Interviewer: The target is an aminomethyltransferase C-terminal domain-containing protein from Pseudomonadota.

Its sequence is: MAAGRKQLVGLLTEDPKTVLAEGAQIVADPDQPLPMRMIGHVTSSYWSETLGRSIAMALVEGGHDRMGERLYVPMADGTLPVTVGTSVFYDPEGARLKVE

The starting minibinder is: SLEYLSKKQKKKLLKNLMKAFKKLIKEDGGDYDKEIDKAVKKIKSSDEDIAEAGMKEIMKIVKKQKGKHKEDIGILAFNIISVAYALN

Predicted structure:
């Protein structure tokens, strides 16, 4: 079934020390029957010393309509909660290097 | 959110982000200008598989960076991917 183009969003893990794996699958409802419907996946994941936390981006169905929504990354031993946010991460140092 | 920027503003922002990204990589001893240009072109593709391949290429460059600008390079990469993907 063709969904519209997935939208790139930022993800913040509930535990800021947890770094997501690239390719990690994302679900809207972690309590759904198996097999779970995956709505997206992590495309980029990075530990930011400047921000003092893990940051990530993901391609998500309807992603821009989900700002502030809590989503879940299923793991073998549980699920990791994440919150959808902006995909643009301005680093204060990066902003000072090239603001126009 | 990027949705409030015009296409012209996004193009200018992307140009500036790419310039900074290339500069910091060079200051740390790398040179990936051609690879960056190729990857960003892919990210702009309407084909989602091609766009994601471009995102992976940018992140592979980021993972190779071990110099003093490593953190700024990572943040710039995220911003580049976001703006380039929005320009489809």
């Amino acid at each position: 079934m063709a969904a519209g183009r997935k939208q790139l969003v930022g993800l913040l893990t509930e535990d800021p020390k947890t770094v997501l794996a690239e390719g990690a699958q994302i679900v809207a409802d972690p309590d759904q029957p198996l097999p779970m419907r995956m709505i997206g996946h992590v495309t980029s994941s990075y530990w930011s010393e400047t921000l003092g936390r893990s940051i990530a981006m993901a391609l998500v169905e309807g992603g821009h309509d989900r700002m502030g929504e809590r989503l879940y990354v299923p793991m073998a031993d549980g699920t990791l909660p994440v919150t959808v946010g902006t995909s643009v991460f301005y680093d204060p140092e990066g902003a000072r290097l090239k603001v126009e | 959110s990027l949705e409030y920027l015009s296409k012209k503003q996004k193009k200018k922002l992307l140009k500036n982000l790419m310039k900074a990204f290339k500069k910091l990589i060079k200051e740390d001893g790398g040179d990936y200008d051609k690879e960056i240009d190729k990857a960003v072109k892919k990210i702009k593709s309407s084909d989602e598989d091609i766009a994601e391949a471009g995102m992976k290429e940018i992140m592979k460059i980021v993972k190779k960076q071990k110099g003093k600008h490593k953190e700024d390079i990572g943040i710039l990469a995220f911003n580049i991917i976001s703006v380039a993907y929005a320009l489809n």

Designer: All the structures and binding outcomes here are computed, and none is measured.

Interviewer: The first design swaps I75→M and F78→Y in the binder's fourth helix. What happens?

Designer: Predicted affinity is lower than at the start. Originally, I75 touches target D91, while F78 nestles among target S44, S45, Y46, I55, A56, M57 and F89. The variant cannot be placed reliably. Tyrosine's hydroxyl may suit that largely hydrophobic pocket poorly, though methionine could also be responsible.

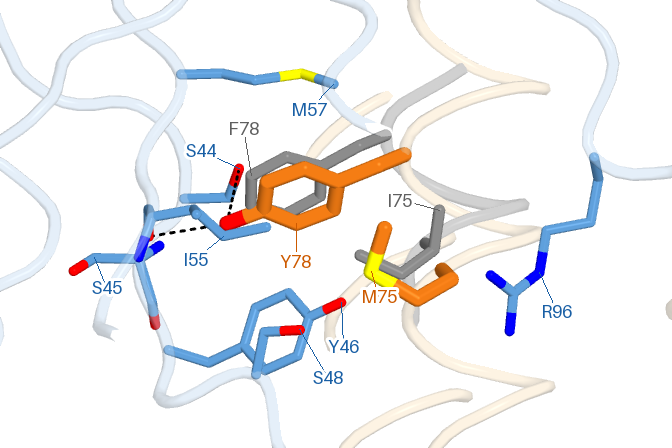
Binder swaps F78→Y and I75→M, with old side chains gray, new ones orange, and target residues including Y46, I55 and M57 blue. Only one of the repeated predictions is pictured each time, with dashes for its possible hydrogen bonds; only those that persist from model to model count as bonds in the text.

Interviewer: What about K12→H in the first helix with I81→W in the fourth?

Designer: That is predicted to impair binding severely. K12 lies against target E100 and I81 against target M57, but after the swaps there is no dependable bound arrangement. Tryptophan may be too bulky beside M57, although its effect is not isolated.

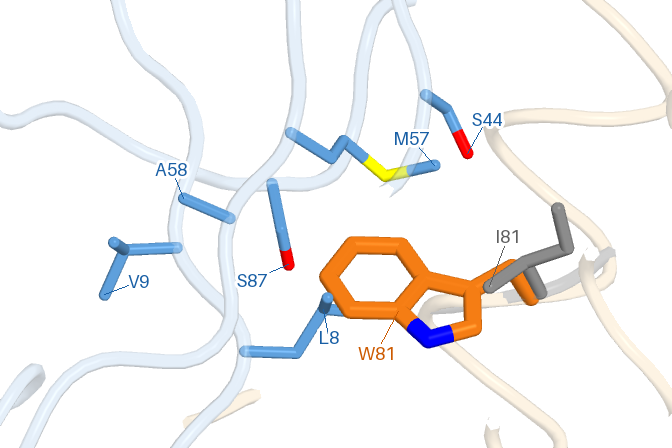
Binder I81→W, laid onto the earlier design's pose, with target L8, M57 and S87.

Interviewer: And K70→R with F78→V, both in the fourth helix?

Designer: Predicted affinity is far lower, and the binder's placement becomes uncertain. K70 hydrogen-bonds to target Y46 through its backbone, which arginine could also do. That makes valine the likelier cause, since it would fill much less of the pocket than the phenyl ring.

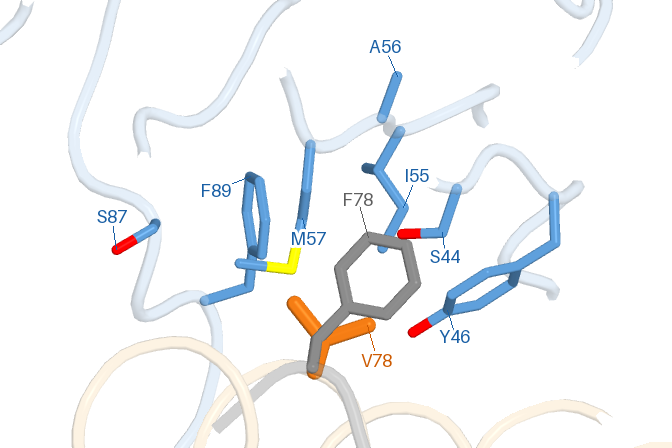
Binder F78→V among target Y46, I55, M57 and F89.

Interviewer: How does K12→N do alone?

Designer: Expected affinity is about the same, so the start remains the running best. The shorter, neutral asparagine gives up lysine's contact with target E100 and finds no lasting partner. Binder E48 also stops touching target R5. Neither contact appears to matter much.

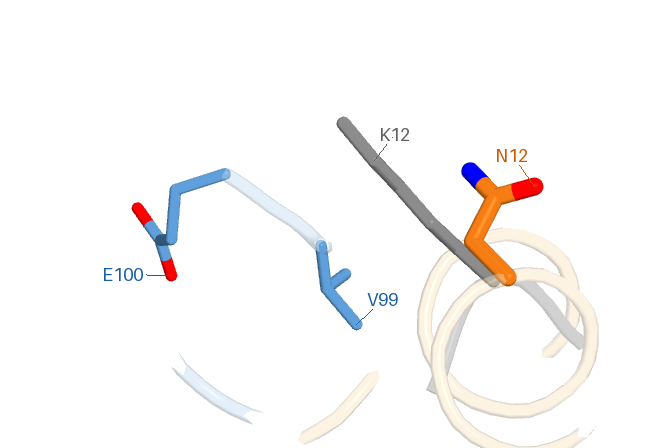
Binder K12→N with target V99 and E100.

Interviewer: What comes of E52→H in the third helix together with F78→R?

Designer: The pair is expected to reduce affinity sharply, and no trustworthy complex emerges. E52 hydrogen-bonds to target H41 and rests against target T43, contacts that histidine may not reproduce. Arginine would also put a charge among the phenyl ring's hydrophobic neighbours, which is usually costly.

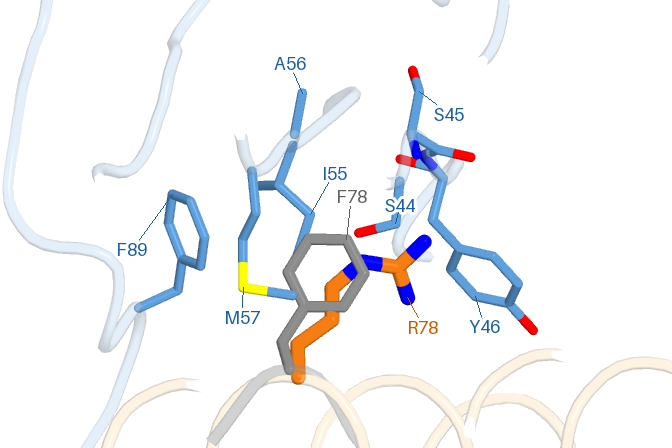
Binder F78→R with target Y46, I55, M57 and F89.

Interviewer: Suppose the third helix takes M55→E and the fourth S82→A.

Designer: Predicted affinity is higher, making this the running best. M55 lies against target L8, T43 and L59, whereas glutamate keeps the T43 contact and hydrogen-bonds to target T43 and S44. A carboxylate plausibly suits those polar residues. Alanine gives up serine's hydrogen bonds to target S87 but still touches it.

Elsewhere, binder N79 gains a hydrogen bond to the backbone of target Y90, while binder E48 loses one to the backbone of target K6. Neither swap can be credited alone, and both carry forward.

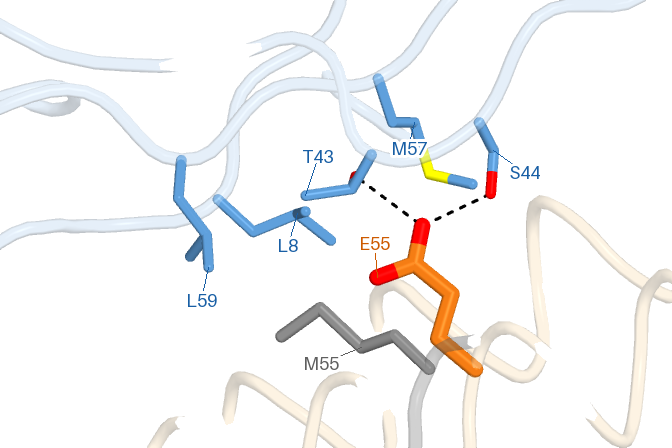
Binder M55→E with target L8, T43, S44 and L59.

Interviewer: From there, what does Y85→M do, near the end of the fourth helix?

Designer: It is predicted to impair binding, so tyrosine stays. The ring sits against target L8 and L59, while methionine reaches target L8, V9 and M57. Binder A82 also loses touch with target S87, among other rearrangements. A broad, rigid ring may cover this hydrophobic patch better than a flexible chain.

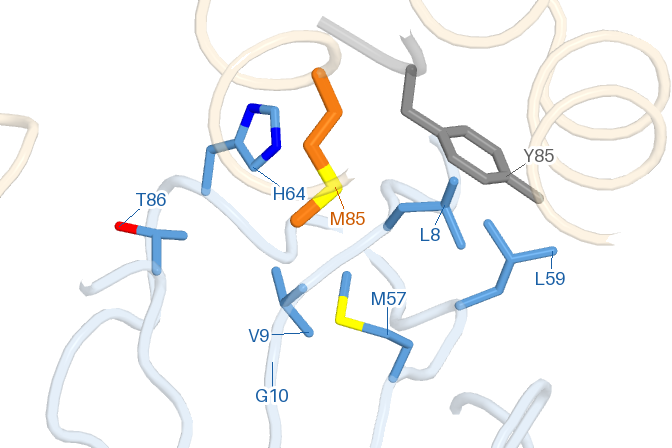
Binder Y85→M with target L8, V9, M57 and L59.

Interviewer: How about K23→E in the first helix, paired with F78→Y?

Designer: Predicted affinity is much lower, with no reliable docking. K23 has no persistent target partner, whereas F78 is surrounded by them, so suspicion falls on burying the added hydroxyl. The charge reversal could still affect the binder's fold or its long-range attraction to the target.

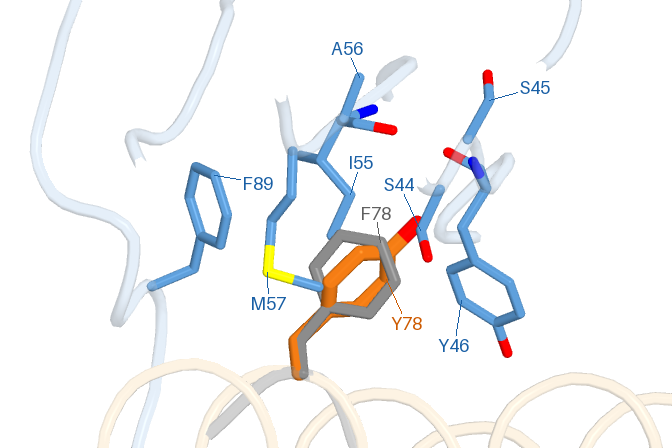
Binder F78→Y, overlaid on the earlier design's pose, with target Y46, I55 and F89.

Interviewer: And E55→D with F78→W?

Designer: Those swaps are expected to reduce affinity greatly. The new contacts cannot be assigned. Aspartate keeps the charge but may be too short to reach target T43 and S44, and tryptophan's double ring may crowd the pocket that holds phenylalanine.

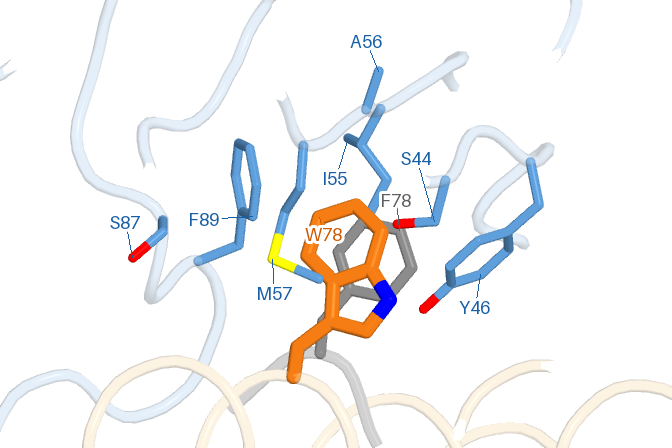
Binder F78→W among target S44, Y46, M57 and F89.

Interviewer: What if the same positions take E55→F and F78→I?

Designer: Predicted affinity ends up far lower, and the complex is poorly defined. Phenylalanine cannot make glutamate's hydrogen bonds to target T43 and S44. Isoleucine remains hydrophobic, but its branched shape probably replaces a flat ring poorly beside target Y46 and F89.

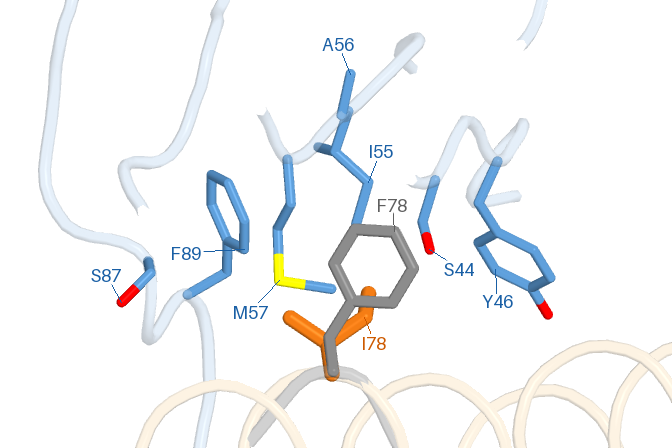
Binder F78→I, placed on the earlier design's pose, with target Y46, M57 and F89.

Interviewer: How does E55→K fare with N79→Q in the fourth helix?

Designer: This design is predicted to impair binding heavily, and it has no convincing placement. Lysine puts a positive hydrogen-bond donor where glutamate accepts bonds from target T43 and S44. The longer glutamine may disturb asparagine's bond to the backbone of target Y90. Either could contribute.

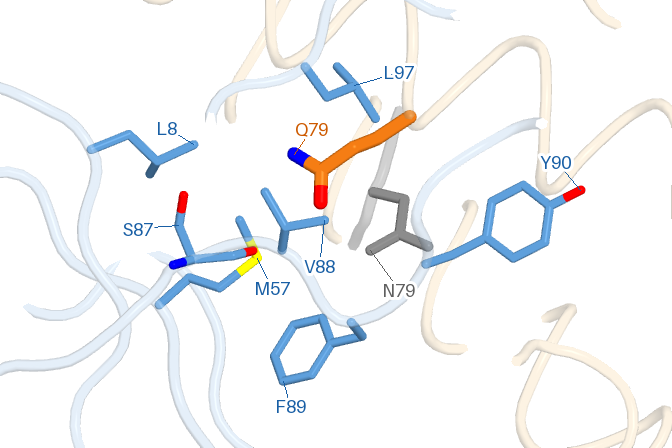
Binder N79→Q with target V88, F89 and Y90.

Interviewer: What does L13→M do in the first helix?

Designer: Predicted affinity is essentially unchanged, and the swap is not kept. Leucine and methionine both lean on target R96 and V99, so this spot seems to accept either hydrophobic shape.

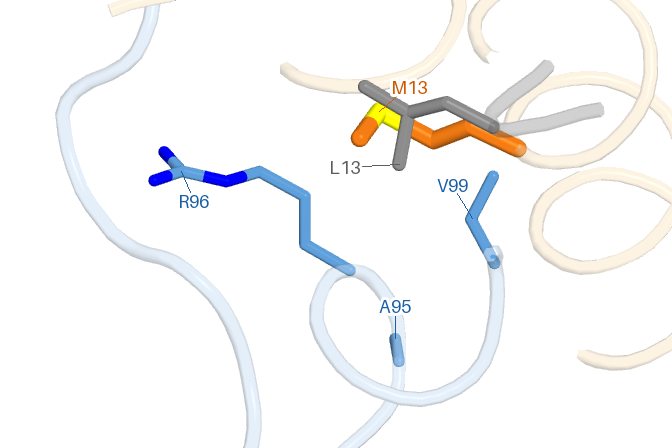
Binder L13→M with target A95, R96 and V99.

Interviewer: And I75→V in the fourth?

Designer: That is expected to enhance affinity greatly, and it becomes the running best. Isoleucine touches target Y90 and P92, while valine, one carbon smaller, keeps only Y90. The binder shifts: its E71 gains a hydrogen bond to target Y46, its L13 meets target P92, and its F78 trades target S44 and A56 for Y90. The benefit may come from the smaller side chain letting its neighbours settle differently.

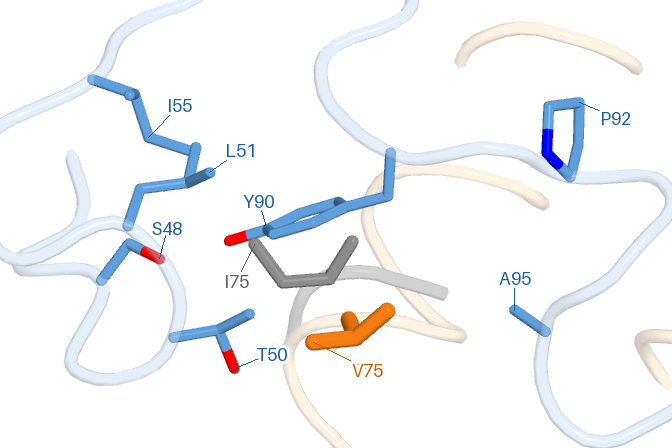
Binder I75→V with target T50, Y90 and P92.

Interviewer: With that in place, what about L13→V and A82→Q?

Designer: Predicted affinity is far lower. Leucine's contact with target P92 gives way to valine just grazing target R96. Alanine sits against target S87, whereas glutamine extends to target M57, F89 and Y90. The binder moves, its E71 loses hydrogen bonds to target T50, and its L2 leaves target V88. Glutamine's bulk may push the helix out of place, though the two swaps are not separated.

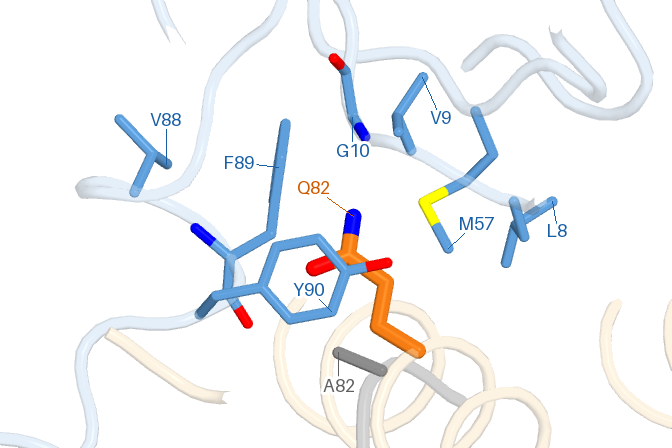
Binder A82→Q with target M57, F89 and Y90.

Interviewer: What follows from K63→V in the third helix and E71→M in the fourth?

Designer: Together they are predicted to impair binding severely, leaving the bound geometry unresolved. K63 forms a salt bridge with target E22. E71 hydrogen-bonds to target Y46 and T50 and to the backbone of target E49 and T50. Nonpolar side chains cannot replace those interactions, which probably explains the loss.

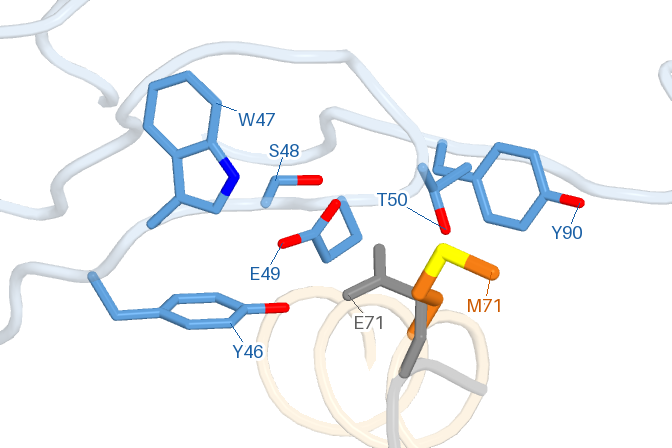
Binder E71→M with target Y46, E49 and T50.

Interviewer: How does E71→D do alongside V75→I?

Designer: Expected affinity holds about level, so the running best keeps E71 and V75. Aspartate preserves glutamate's hydrogen-bond partners and adds target S48. The binder shifts, and isoleucine touches target T50 and L51 as well as Y90. Since valine is strongly favored when position 71 is glutamate, the shorter acid may compensate by giving isoleucine a different seat.

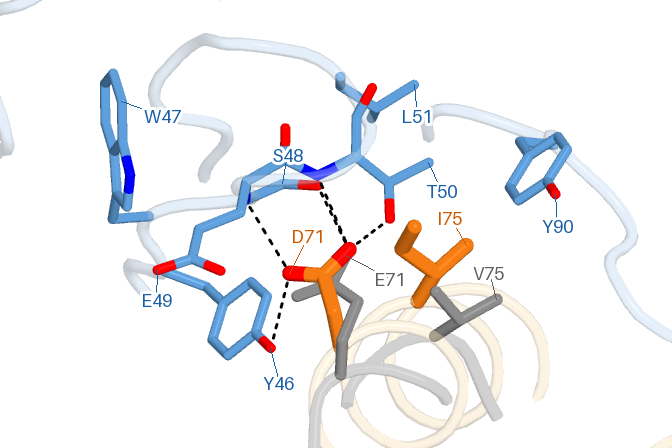
Binder E71→D and V75→I with target Y46, S48, T50, L51 and Y90.

Interviewer: And F78→Y combined with I81→V?

Designer: A large reduction in affinity is expected, with no credible bound position. Both original residues touch target M57, and F78 also meets target Y46, I55, F89 and Y90. Adding a hydroxyl while trimming the neighbouring side chain may spoil that hydrophobic fit.

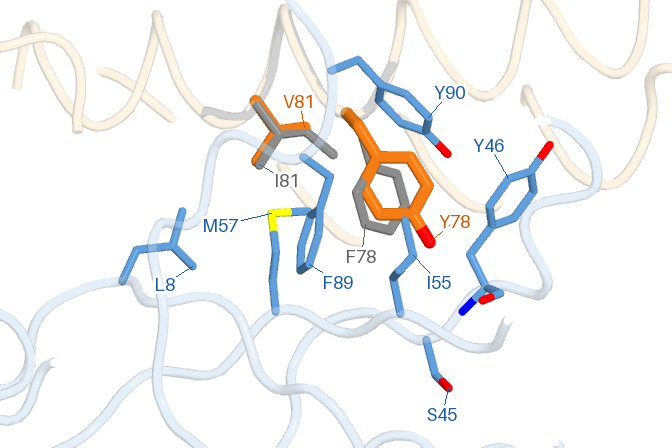
Binder F78→Y and I81→V, superposed on the earlier design's pose, with target Y46, M57, F89 and Y90.

Interviewer: What about L13→I with E48→L in the third helix?

Designer: The pair is predicted to improve binding and becomes the running best. Leucine at 13 rests on target P92, while isoleucine only brushes target P92 and E93. At 48, leucine keeps glutamate's neighbours, target K6 and L59. A nonpolar side chain may suit L59 and the hydrocarbon stem of K6, but the contacts do not clearly explain the gain.

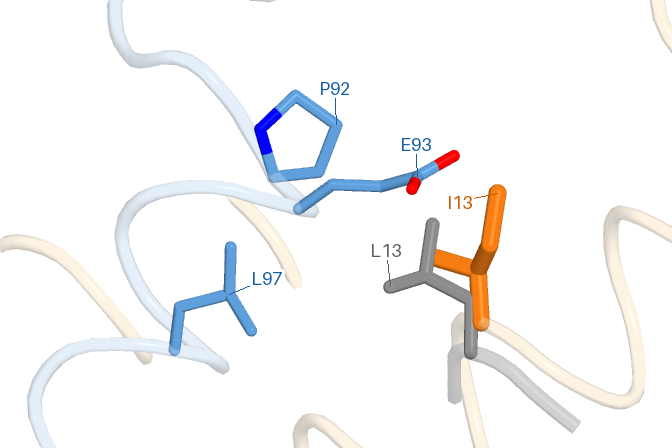
Binder L13→I with target P92, E93 and L97.

Interviewer: And L17→I in the first helix?

Designer: It makes no appreciable difference to predicted affinity, so leucine stays. Either side chain only skims target P92, which suggests there is little for the altered branching to affect.

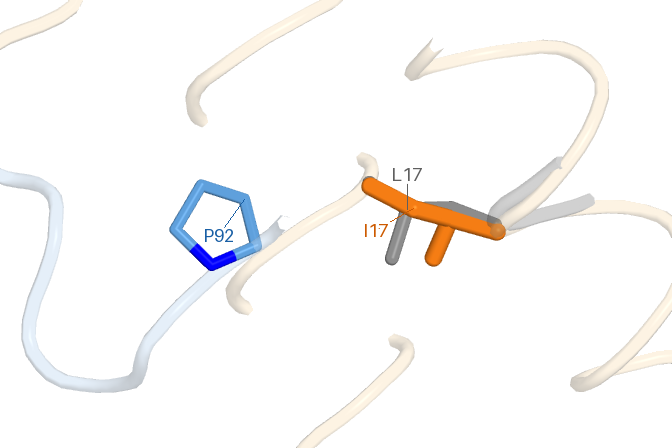
Binder L17→I with target P92.

Interviewer: Which design is best overall?

Designer: The one carrying L13→I, E48→L, M55→E, I75→V and S82→A. Its predicted affinity is far higher than the start's, and its interface is modelled with confidence.

Its sequence is: SLEYLSKKQKKKILKNLMKAFKKLIKEDGGDYDKEIDKAVKKIKSSDLDIAEAGEKEIMKIVKKQKGKHKEDIGVLAFNIIAVAYALN

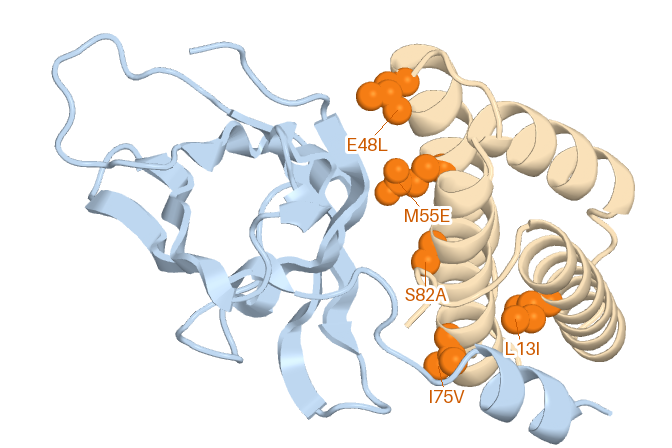
The whole final complex, with the target pale blue, the binder pale orange, and side chains that differ from the start as orange spheres.

Interviewer: So what does this target want from a binder?

Designer: The predictions favor a hydrophobic centre on the fourth helix. Binder F78 sits among target Y46, I55, M57, F89 and Y90, supported by binder I81 against target M57 and the ring of binder Y85 against target L8. Small side chains are favored nearby, with valine at 75 against target Y90 and alanine at 82 against target S87, although isoleucine at 75 does about as well when paired with aspartate at 71.

Around that centre, they favor hydrogen-bonding acids: binder E55 for target T43 and S44, binder E52 for target H41, and glutamate or aspartate at 71 for target Y46 and T50. Leucine suits binder position 48, beside target K6 and L59, while the single swaps in the first helix change little.

They argue against replacing F78, even with another aromatic, though every such design also carries a second swap. The same caveat applies to avoiding bulk at 81 or 82, a nonpolar residue at 71, and replacements for glutamate at 55. Methionine in place of the ring at 85 is expected to reduce affinity on its own.